A protein surface that mixes aromatic and aliphatic side chains with amides and carboxylates poses a double problem: a binder has to cover the nonpolar groups while accommodating polar neighbours that are already well served by water. Such a site lies on this target, a bacterial DUF4276 family protein, of which the sequence here may be a single domain.

Target sequence: MKDLVVVVADKDMQYALRGMLERPQALGIRQIKQDIYSHPLHDPACAQQGVEFMSGFSEQYHYGLLMFDHKGSGREQTHPQELAGAINDDFVRSSWGDRAKVIVLVPELEVWVWNDSPHVGRIAGWEGNSQQLCSWLIEQGYLQEGEAKPARPKKAFEAVLRQSRTPRSSSLYLELARTVSLARCSDVAFLEFKRILQDWFPPL

The starting design, a 79-residue minibinder: SFEKVMEELEKLLEQLESTVKSGLSPENKARIEELMEQIMNILQKNKHGLTPSEKKEMRDFARKLVYVFRYFQKKEENQ

A model of the two together, with the target as the first chain:
Amino acid sequence: MKDLVVVVADKDMQYALRGMLERPQALGIRQIKQDIYSHPLHDPACAQQGVEFMSGFSEQYHYGLLMFDHKGSGREQTHPQELAGAINDDFVRSSWGDRAKVIVLVPELEVWVWNDSPHVGRIAGWEGNSQQLCSWLIEQGYLQEGEAKPARPKKAFEAVLRQSRTPRSSSLYLELARTVSLARCSDVAFLEFKRILQDWFPPL
Amino acid sequence: SFEKVMEELEKLLEQLESTVKSGLSPENKARIEELMEQIMNILQKNKHGLTPSEKKEMRDFARKLVYVFRYFQKKEENQ
Repeated sequence: MKDLVVVVADKDMQYALRGMLERPQALGIRQIKQDIYSHPLHDPACAQQGVEFMSGFSEQYHYGLLMFDHKGSGREQTHPQELAGAINDDFVRSSWGDRAKVIVLVPELEVWVWNDSPHVGRIAGWEGNSQQLCSWLIEQGYLQEGEAKPARPKKAFEAVLRQSRTPRSSSLYLELARTVSLARCSDVAFLEFKRILQDWFPPL
Repeated sequence: SFEKVMEELEKLLEQLESTVKSGLSPENKARIEELMEQIMNILQKNKHGLTPSEKKEMRDFARKLVYVFRYFQKKEENQ
């Protein structure tokens, strides 16, 4: 019986989480056995039908995690914390009980792996240095001066890919997740993700 | 009515499994997504007001669904 099943909204998230879960020490957890699946119907299905879908896994894994972007979910008028509370209540009433949780992402999971401009630039095929990348992102409107991360990191990353003529691929998010500092990520949803995993899978 | 719901779900699951086994052409992937949408909509519409026995049947169906879905994702990764 594996430790964790994760259901995410798309393959980019799936690949990013695969890379992160290869780094249990960086997450502050013991090594675990997990499966990560992308829902073929993306964020709206995760938000509206994710508990029903995950019920099929409930006897095969010790814990379950559902993750999707608040933006694009069809539930944008509900505050992310309130939406997460409602879905967690549905899990409690399901075969999962308290063994499953949801993480509603704001703005999106890509904010977790946008930590180090040199790694982001290198992986995206940017030929300049980190300062030139940051200046270009500010000039294009993807980055505010003085901020470490774009407000819309997915759009920013795809703009760098287009500028660098690098083909888009989910494997780029796997490489980002393997490389970037997770310790410097202060995103609220990421801290909740770490807290949940550390509670379920404390270090040996 | 619950029996008709389960009959429709089993029919859709059979079609899903058959489509996955036929190969992962773009046409088949689009069909898989359409079938998943129909299945998930039926599950959502019928999640309330179930007896304990009906809840068990829905969970048993969901277990079969995720088995087919795992096969699909494994096949997709090997492509």

Every structure and every effect on binding described here is a computed guess, presumably a reasonable one, and none has been measured.

The binder faces the target with its second and third helices. Helix 2 lies along the target's Pro40, Leu41, Gln49, Glu52 and Phe53, while helix 3 extends across Tyr37, Phe57 and the loop holding Glu59. Each mutation is made in the best design so far, called the parent sequence, and is judged against it.

Phenylalanine in place of Gln73 in the binder is expected to lower affinity for the target. On helix 3, the glutamine rests against the target's Tyr37 and hydrogen bonds to the backbone of Ser38. Phenylalanine keeps the tyrosine contact but has no polar group for the backbone, which probably explains the loss. Gln73 stays.

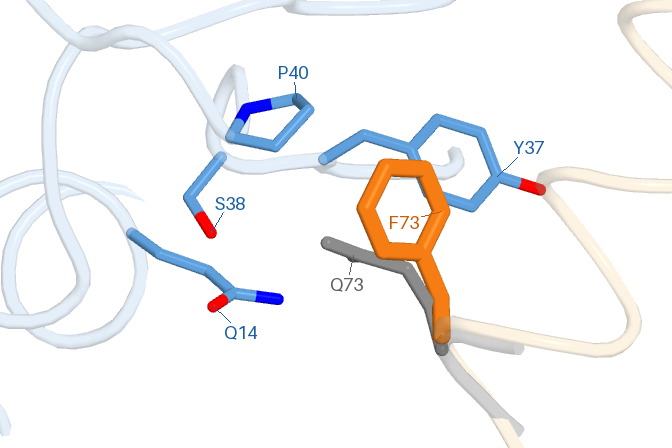
Phenylalanine (orange) in place of binder Gln73 (gray), with target Gln14, Tyr37, Ser38 and Pro40 in blue. The close-ups each come from a single predicted structure, whose polar contacts are dashed; some don't hold up in repeat predictions, and the text doesn't count them.

The variant with aspartate in place of Phe69 shows greatly reduced predicted binding. The original ring projects from helix 3 onto the target's Tyr37, Pro40 and Phe53. The mutant cannot be placed reliably on the target, so there are no new contacts to read, but burying a carboxylate among these rings would plausibly be costly. The parent sequence stands.

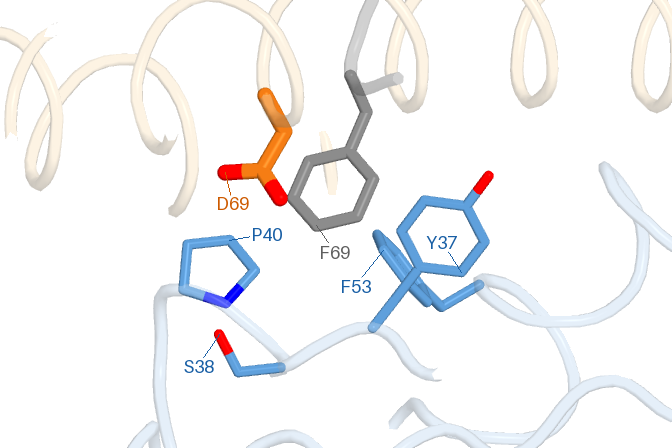
Aspartate in place of binder Phe69, with target Tyr37, Pro40 and Phe53.

Tryptophan in place of Arg70, introduced into the parent sequence, shifts modelled binding very unfavorably. This helix 3 arginine lies against the target's Tyr37 and Phe57 and hydrogen bonds to Tyr37, Gln60 and Tyr61. Tryptophan retains only the packing against Tyr37, perhaps because a rigid indole cannot follow the path of a flexible chain. The mutation is dropped.

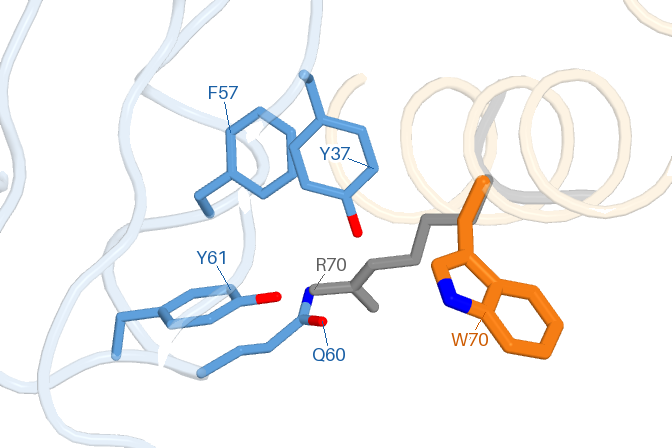
Tryptophan in place of binder Arg70, with target Tyr37, Phe57, Gln60 and Tyr61.

Leucine in place of Glu33 in the binder is expected to raise affinity. The glutamate, on helix 2, sets a charged side chain against the target's Leu41. Leucine keeps that contact and also reaches Pro40, and its branched hydrocarbon seems a better match for this nonpolar stretch of loop. This design becomes the parent sequence.

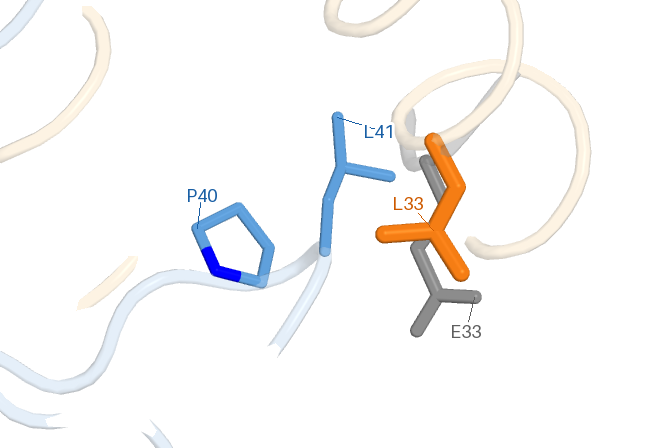
Leucine in place of binder Glu33, with target Pro40 and Leu41.

The design with tyrosine in place of Lys47 shows reduced predicted binding. From the loop after helix 2, the lysine both touches the target's Glu52 and forms a salt bridge with it. Tyrosine still touches the glutamate but is neutral, suggesting that the charge pairing matters. Lys47 is retained.

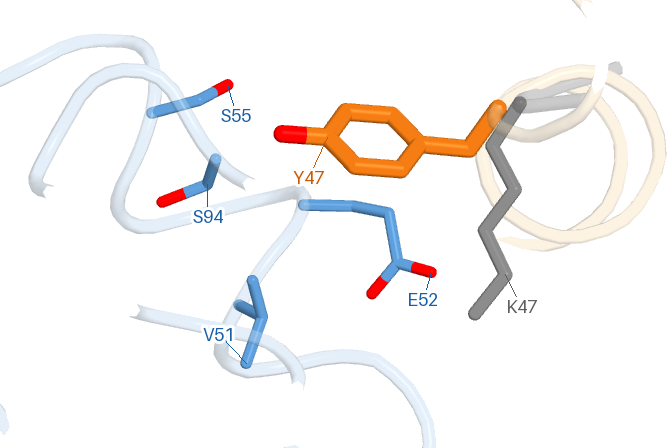
Tyrosine in place of binder Lys47, with target Val51, Glu52, Ser55 and Ser94.

Putting tyrosine in place of Gln44 in the parent sequence leaves computed binding about where it was. The helix 2 glutamine hydrogen bonds to the target's Gln49 and to the backbone of Gln48. Tyrosine gives up those bonds but lies against both residues, and binder Gln73 gains a hydrogen bond to target Ser38. The gains may offset the losses, and the mutation is not carried forward.

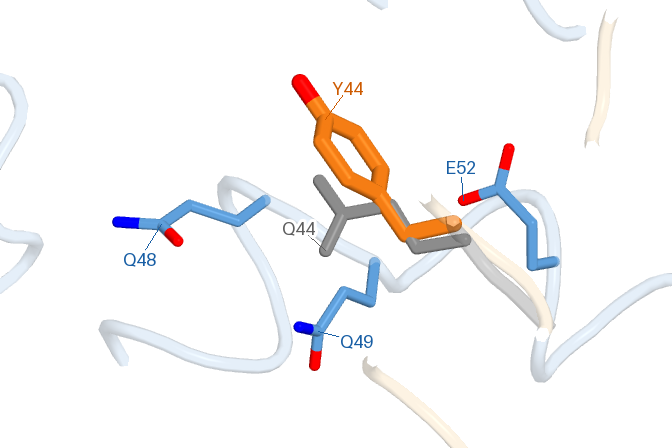
Tyrosine in place of binder Gln44, with target Gln48, Gln49 and Glu52.

Tryptophan in place of Met40 in the binder is expected to lower affinity sharply. The methionine, midway along helix 2, meets the target's Gln49, Glu52 and Phe53. Tryptophan leaves Glu52, keeps the others and adds His39 and Leu41, so the contacts alone do not explain the drop. The indole may be too bulky to sit comfortably here, and it is not kept.

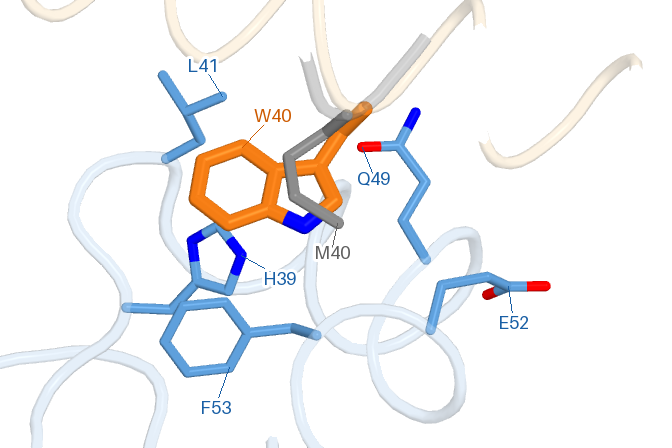
Tryptophan in place of binder Met40, with target His39, Leu41, Gln49, Glu52 and Phe53.

The variant with leucine in place of Phe69 shows essentially unchanged predicted binding. In the current parent, the ring touches the target's Tyr37, Pro40, Phe53 and Phe57. Leucine holds only Pro40 and Phe53, and binder Arg70 also loses contact with target Phe57. Set beside the aspartate result, this suggests that nonpolar character matters more here than aromaticity. Phe69 remains.

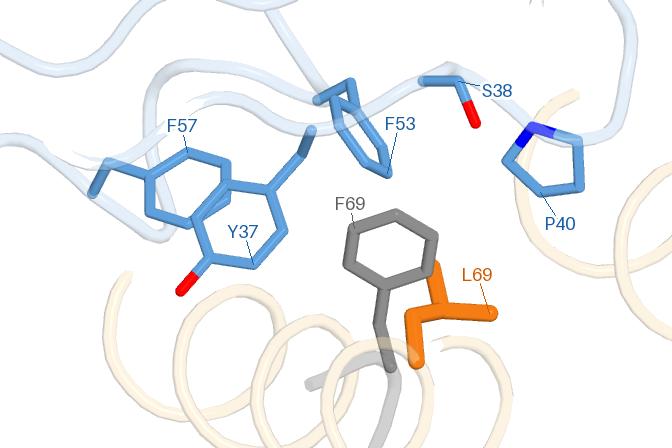
Leucine in place of binder Phe69, with target Tyr37, Pro40, Phe53 and Phe57.

Leucine in place of Met40, introduced into the parent sequence, shifts modelled binding favorably. Leucine keeps the target's Gln49 and Phe53 and lets go of Glu52. Elsewhere, binder Gln44 trades its hydrogen bond to target Gln49 for contact with Glu52, and binder Asp60 approaches the similarly charged target Glu59. None of this obviously explains a gain, though leucine, being less flexible than methionine, may lose less freedom on binding. The parent sequence now carries Leu33 and Leu40.

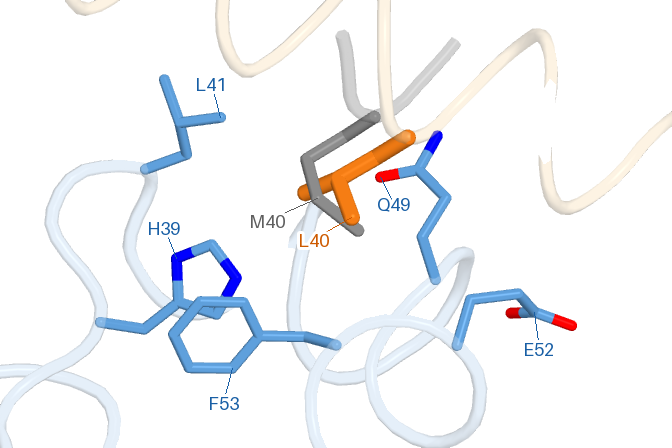
Leucine in place of binder Met40, with target Gln49, Glu52 and Phe53.

Isoleucine in place of Gln44 in the binder is expected to lower affinity. It preserves the packing against the target's Gln49 and Glu52 but cannot hydrogen bond to the Gln48 backbone. Tyrosine, tried in an earlier parent, also lacks that bond yet still touches Gln48, so engaging that residue in some way may be what counts. Gln44 stays.

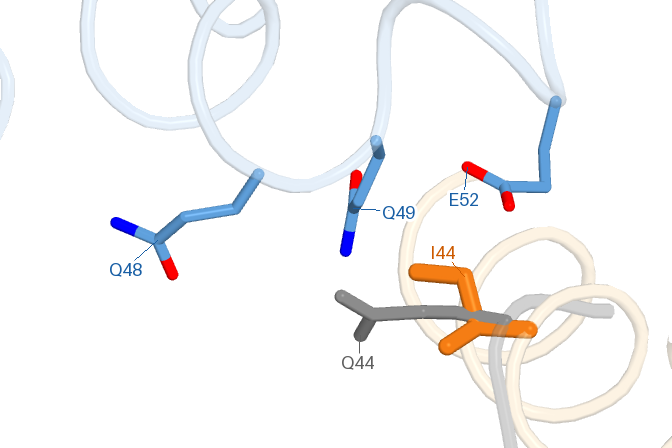
Isoleucine in place of binder Gln44, with target Gln48, Gln49 and Glu52.

The design with methionine in place of Leu43 shows about the same predicted binding. Either side chain reaches from helix 2 to the target's Glu52, and neither can pair with its charge. The two appear to do the same job, and the parent keeps its leucine.

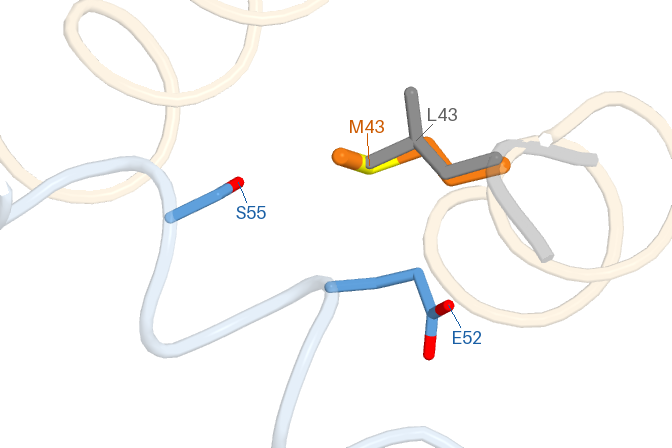
Methionine in place of binder Leu43, with target Glu52 and Ser55.

Putting alanine in place of Leu40 in the parent sequence shifts computed binding steeply downward. The methyl group still touches the target's Gln49 but falls short of Phe53, probably leaving a gap over the ring. Among nearby changes, binder Asn41 loses its hydrogen bond to target Gln49 while binder Gln44 regains one. The mutation is discarded.

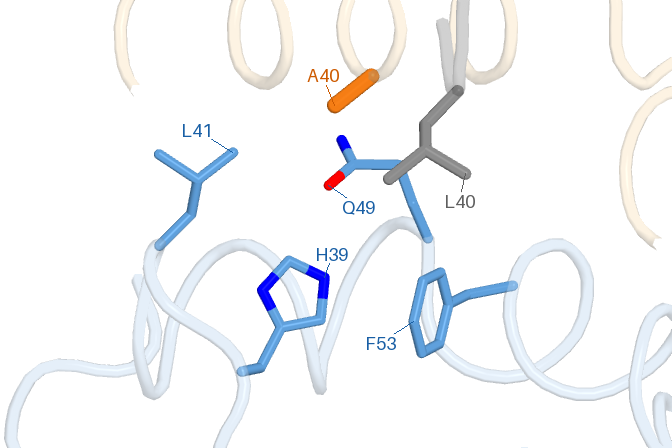
Alanine in place of binder Leu40, with target His39, Leu41, Gln49 and Phe53.

Valine in place of Leu33 in the binder is expected to lower affinity. One carbon shorter, valine keeps the target's Leu41 but misses Pro40, and a new contact from binder Glu37 to target Leu41 does not make up for it. Since the original glutamate also misses Pro40, reaching the proline is the likely source of leucine's advantage. Leu33 is retained.

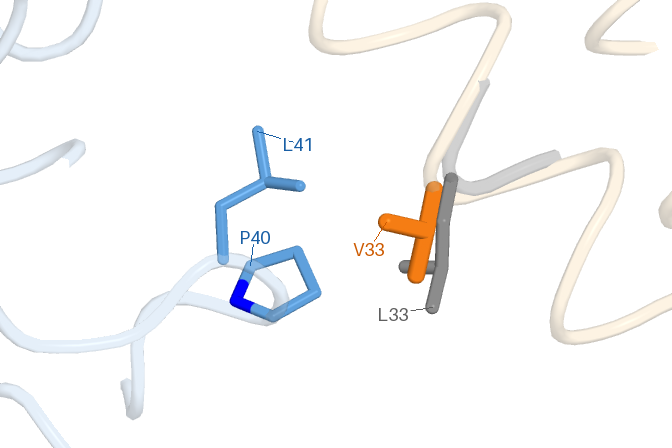
Valine in place of binder Leu33, with target Pro40 and Leu41.

The variant with asparagine in place of Leu40 shows much weaker predicted binding. Asparagine stays against the target's Gln49 but loses Phe53, while binder Leu43 and Gln44 come away from target Glu52. Because asparagine resembles leucine in outline, the result suggests that shape is not enough: a polar amide is a poor partner for this ring. The parent is unchanged.

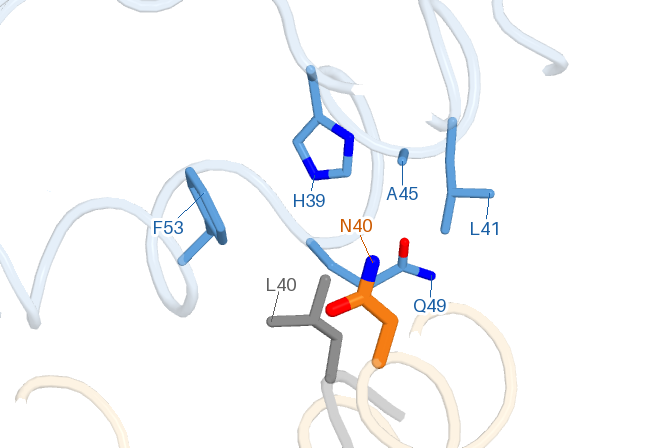
Asparagine in place of binder Leu40, with target His39, Leu41, Gln49 and Phe53.

Alanine in place of Ser18, introduced into the parent sequence, leaves modelled binding about where it was. The position is on helix 1, and neither side chain makes a lasting contact with the target, which fits the lack of effect. Ser18 stays.

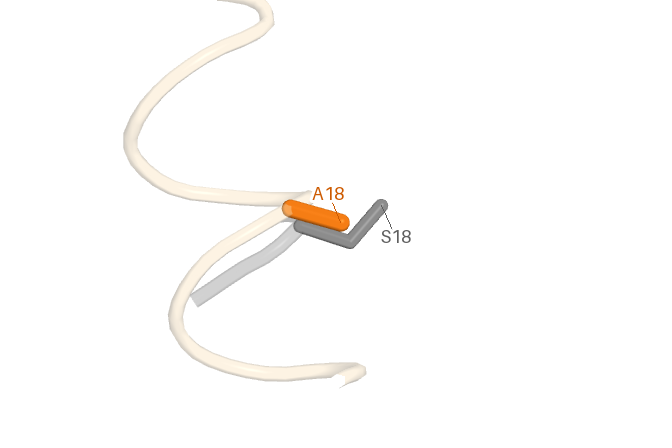
Alanine in place of binder Ser18, with no target residue close enough to draw.

Methionine in place of Arg70 in the binder is expected to leave affinity largely intact. The hydrogen bonds to the target's Tyr37, Gln60 and Tyr61 disappear, but methionine still lies across Tyr37 and Phe57, and binder Tyr67 picks up a contact with target Gln60. Much of arginine's contribution may therefore come from its long, slender chain. The mutation is not adopted.

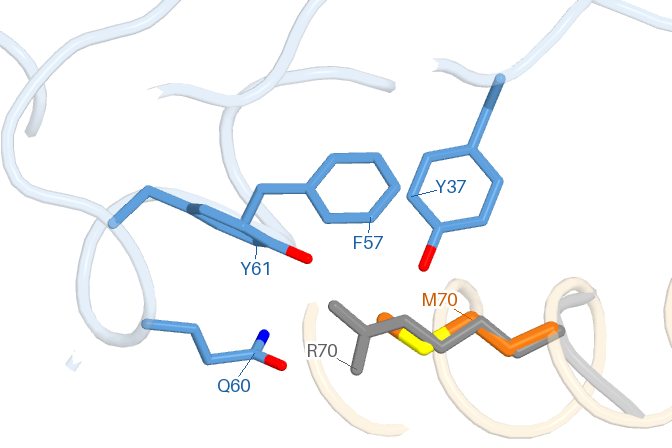
Methionine in place of binder Arg70, with target Tyr37, Phe57, Gln60 and Tyr61.

The design with lysine in place of Arg70 shows essentially unchanged predicted binding. Lysine covers the target's Tyr37 and Phe57 and keeps only the hydrogen bond to Gln60. With arginine, methionine and lysine performing alike, tryptophan's penalty looks more like a matter of shape than of lost charge or hydrogen bonds. Arg70 remains.

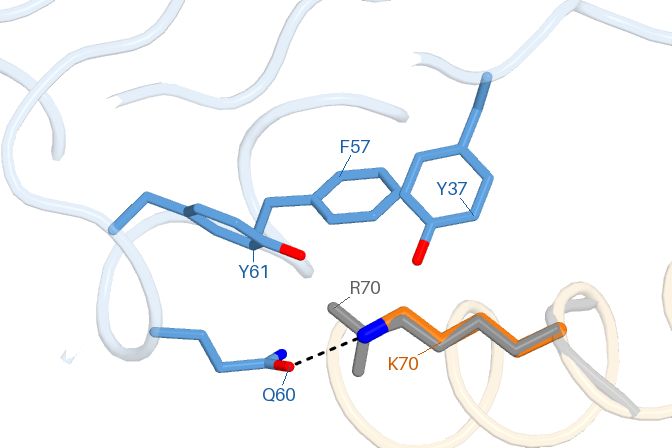
Lysine in place of binder Arg70, with target Tyr37, Phe57, Gln60 and Tyr61.

Putting threonine in place of Leu40 in the parent sequence shifts computed binding very unfavorably. Short and polar, threonine touches the target's Gln49 but not Phe53, and binder Leu43 and Gln44 lose contact with target Glu52. Alanine and asparagine miss the same ring, strengthening the inference that this position needs to cover it. Leu40 is kept.

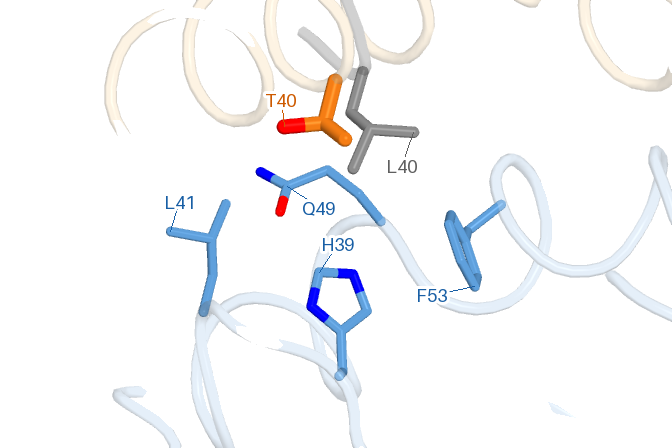
Threonine in place of binder Leu40, with target His39, Leu41, Gln49 and Phe53.

The best design overall has leucine in place of both Glu33 and Met40. It is predicted to bind far better than the starting design, and its interface is modelled with confidence.

Final sequence: SFEKVMEELEKLLEQLESTVKSGLSPENKARILELMEQILNILQKNKHGLTPSEKKEMRDFARKLVYVFRYFQKKEENQ

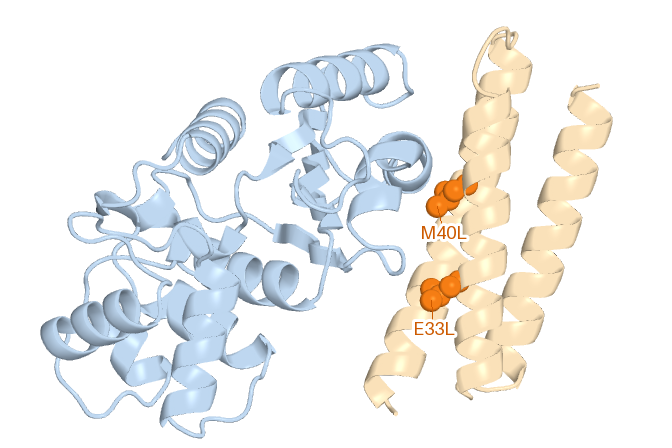
The final complex, with the target pale blue, the binder pale orange and the changed side chains, Leu33 and Leu40, as orange spheres.

The predictions favor a binder that covers the target's Pro40, Leu41 and Phe53 with nonpolar side chains of well-matched size. Binder position 40 is demanding: leucine does best and methionine next, while small, polar or very bulky replacements fare far worse. Position 33 favors a hydrophobic side chain long enough to reach target Pro40. Position 69 accepts phenylalanine or leucine, and position 70 suits a long, flexible chain, charged or not, lying over target Tyr37 and Phe57.

Around that core, the predictions favor keeping polar partners: a positive charge at binder position 47 for target Glu52, a glutamine at 73 for the backbone of target Ser38, and a side chain at 44 that engages target Gln48. The changes to avoid are a carboxylate at 69, tryptophan at 40 or 70, and hydrophobic swaps at 44, 47 or 73 that give up a polar interaction without adding a new contact.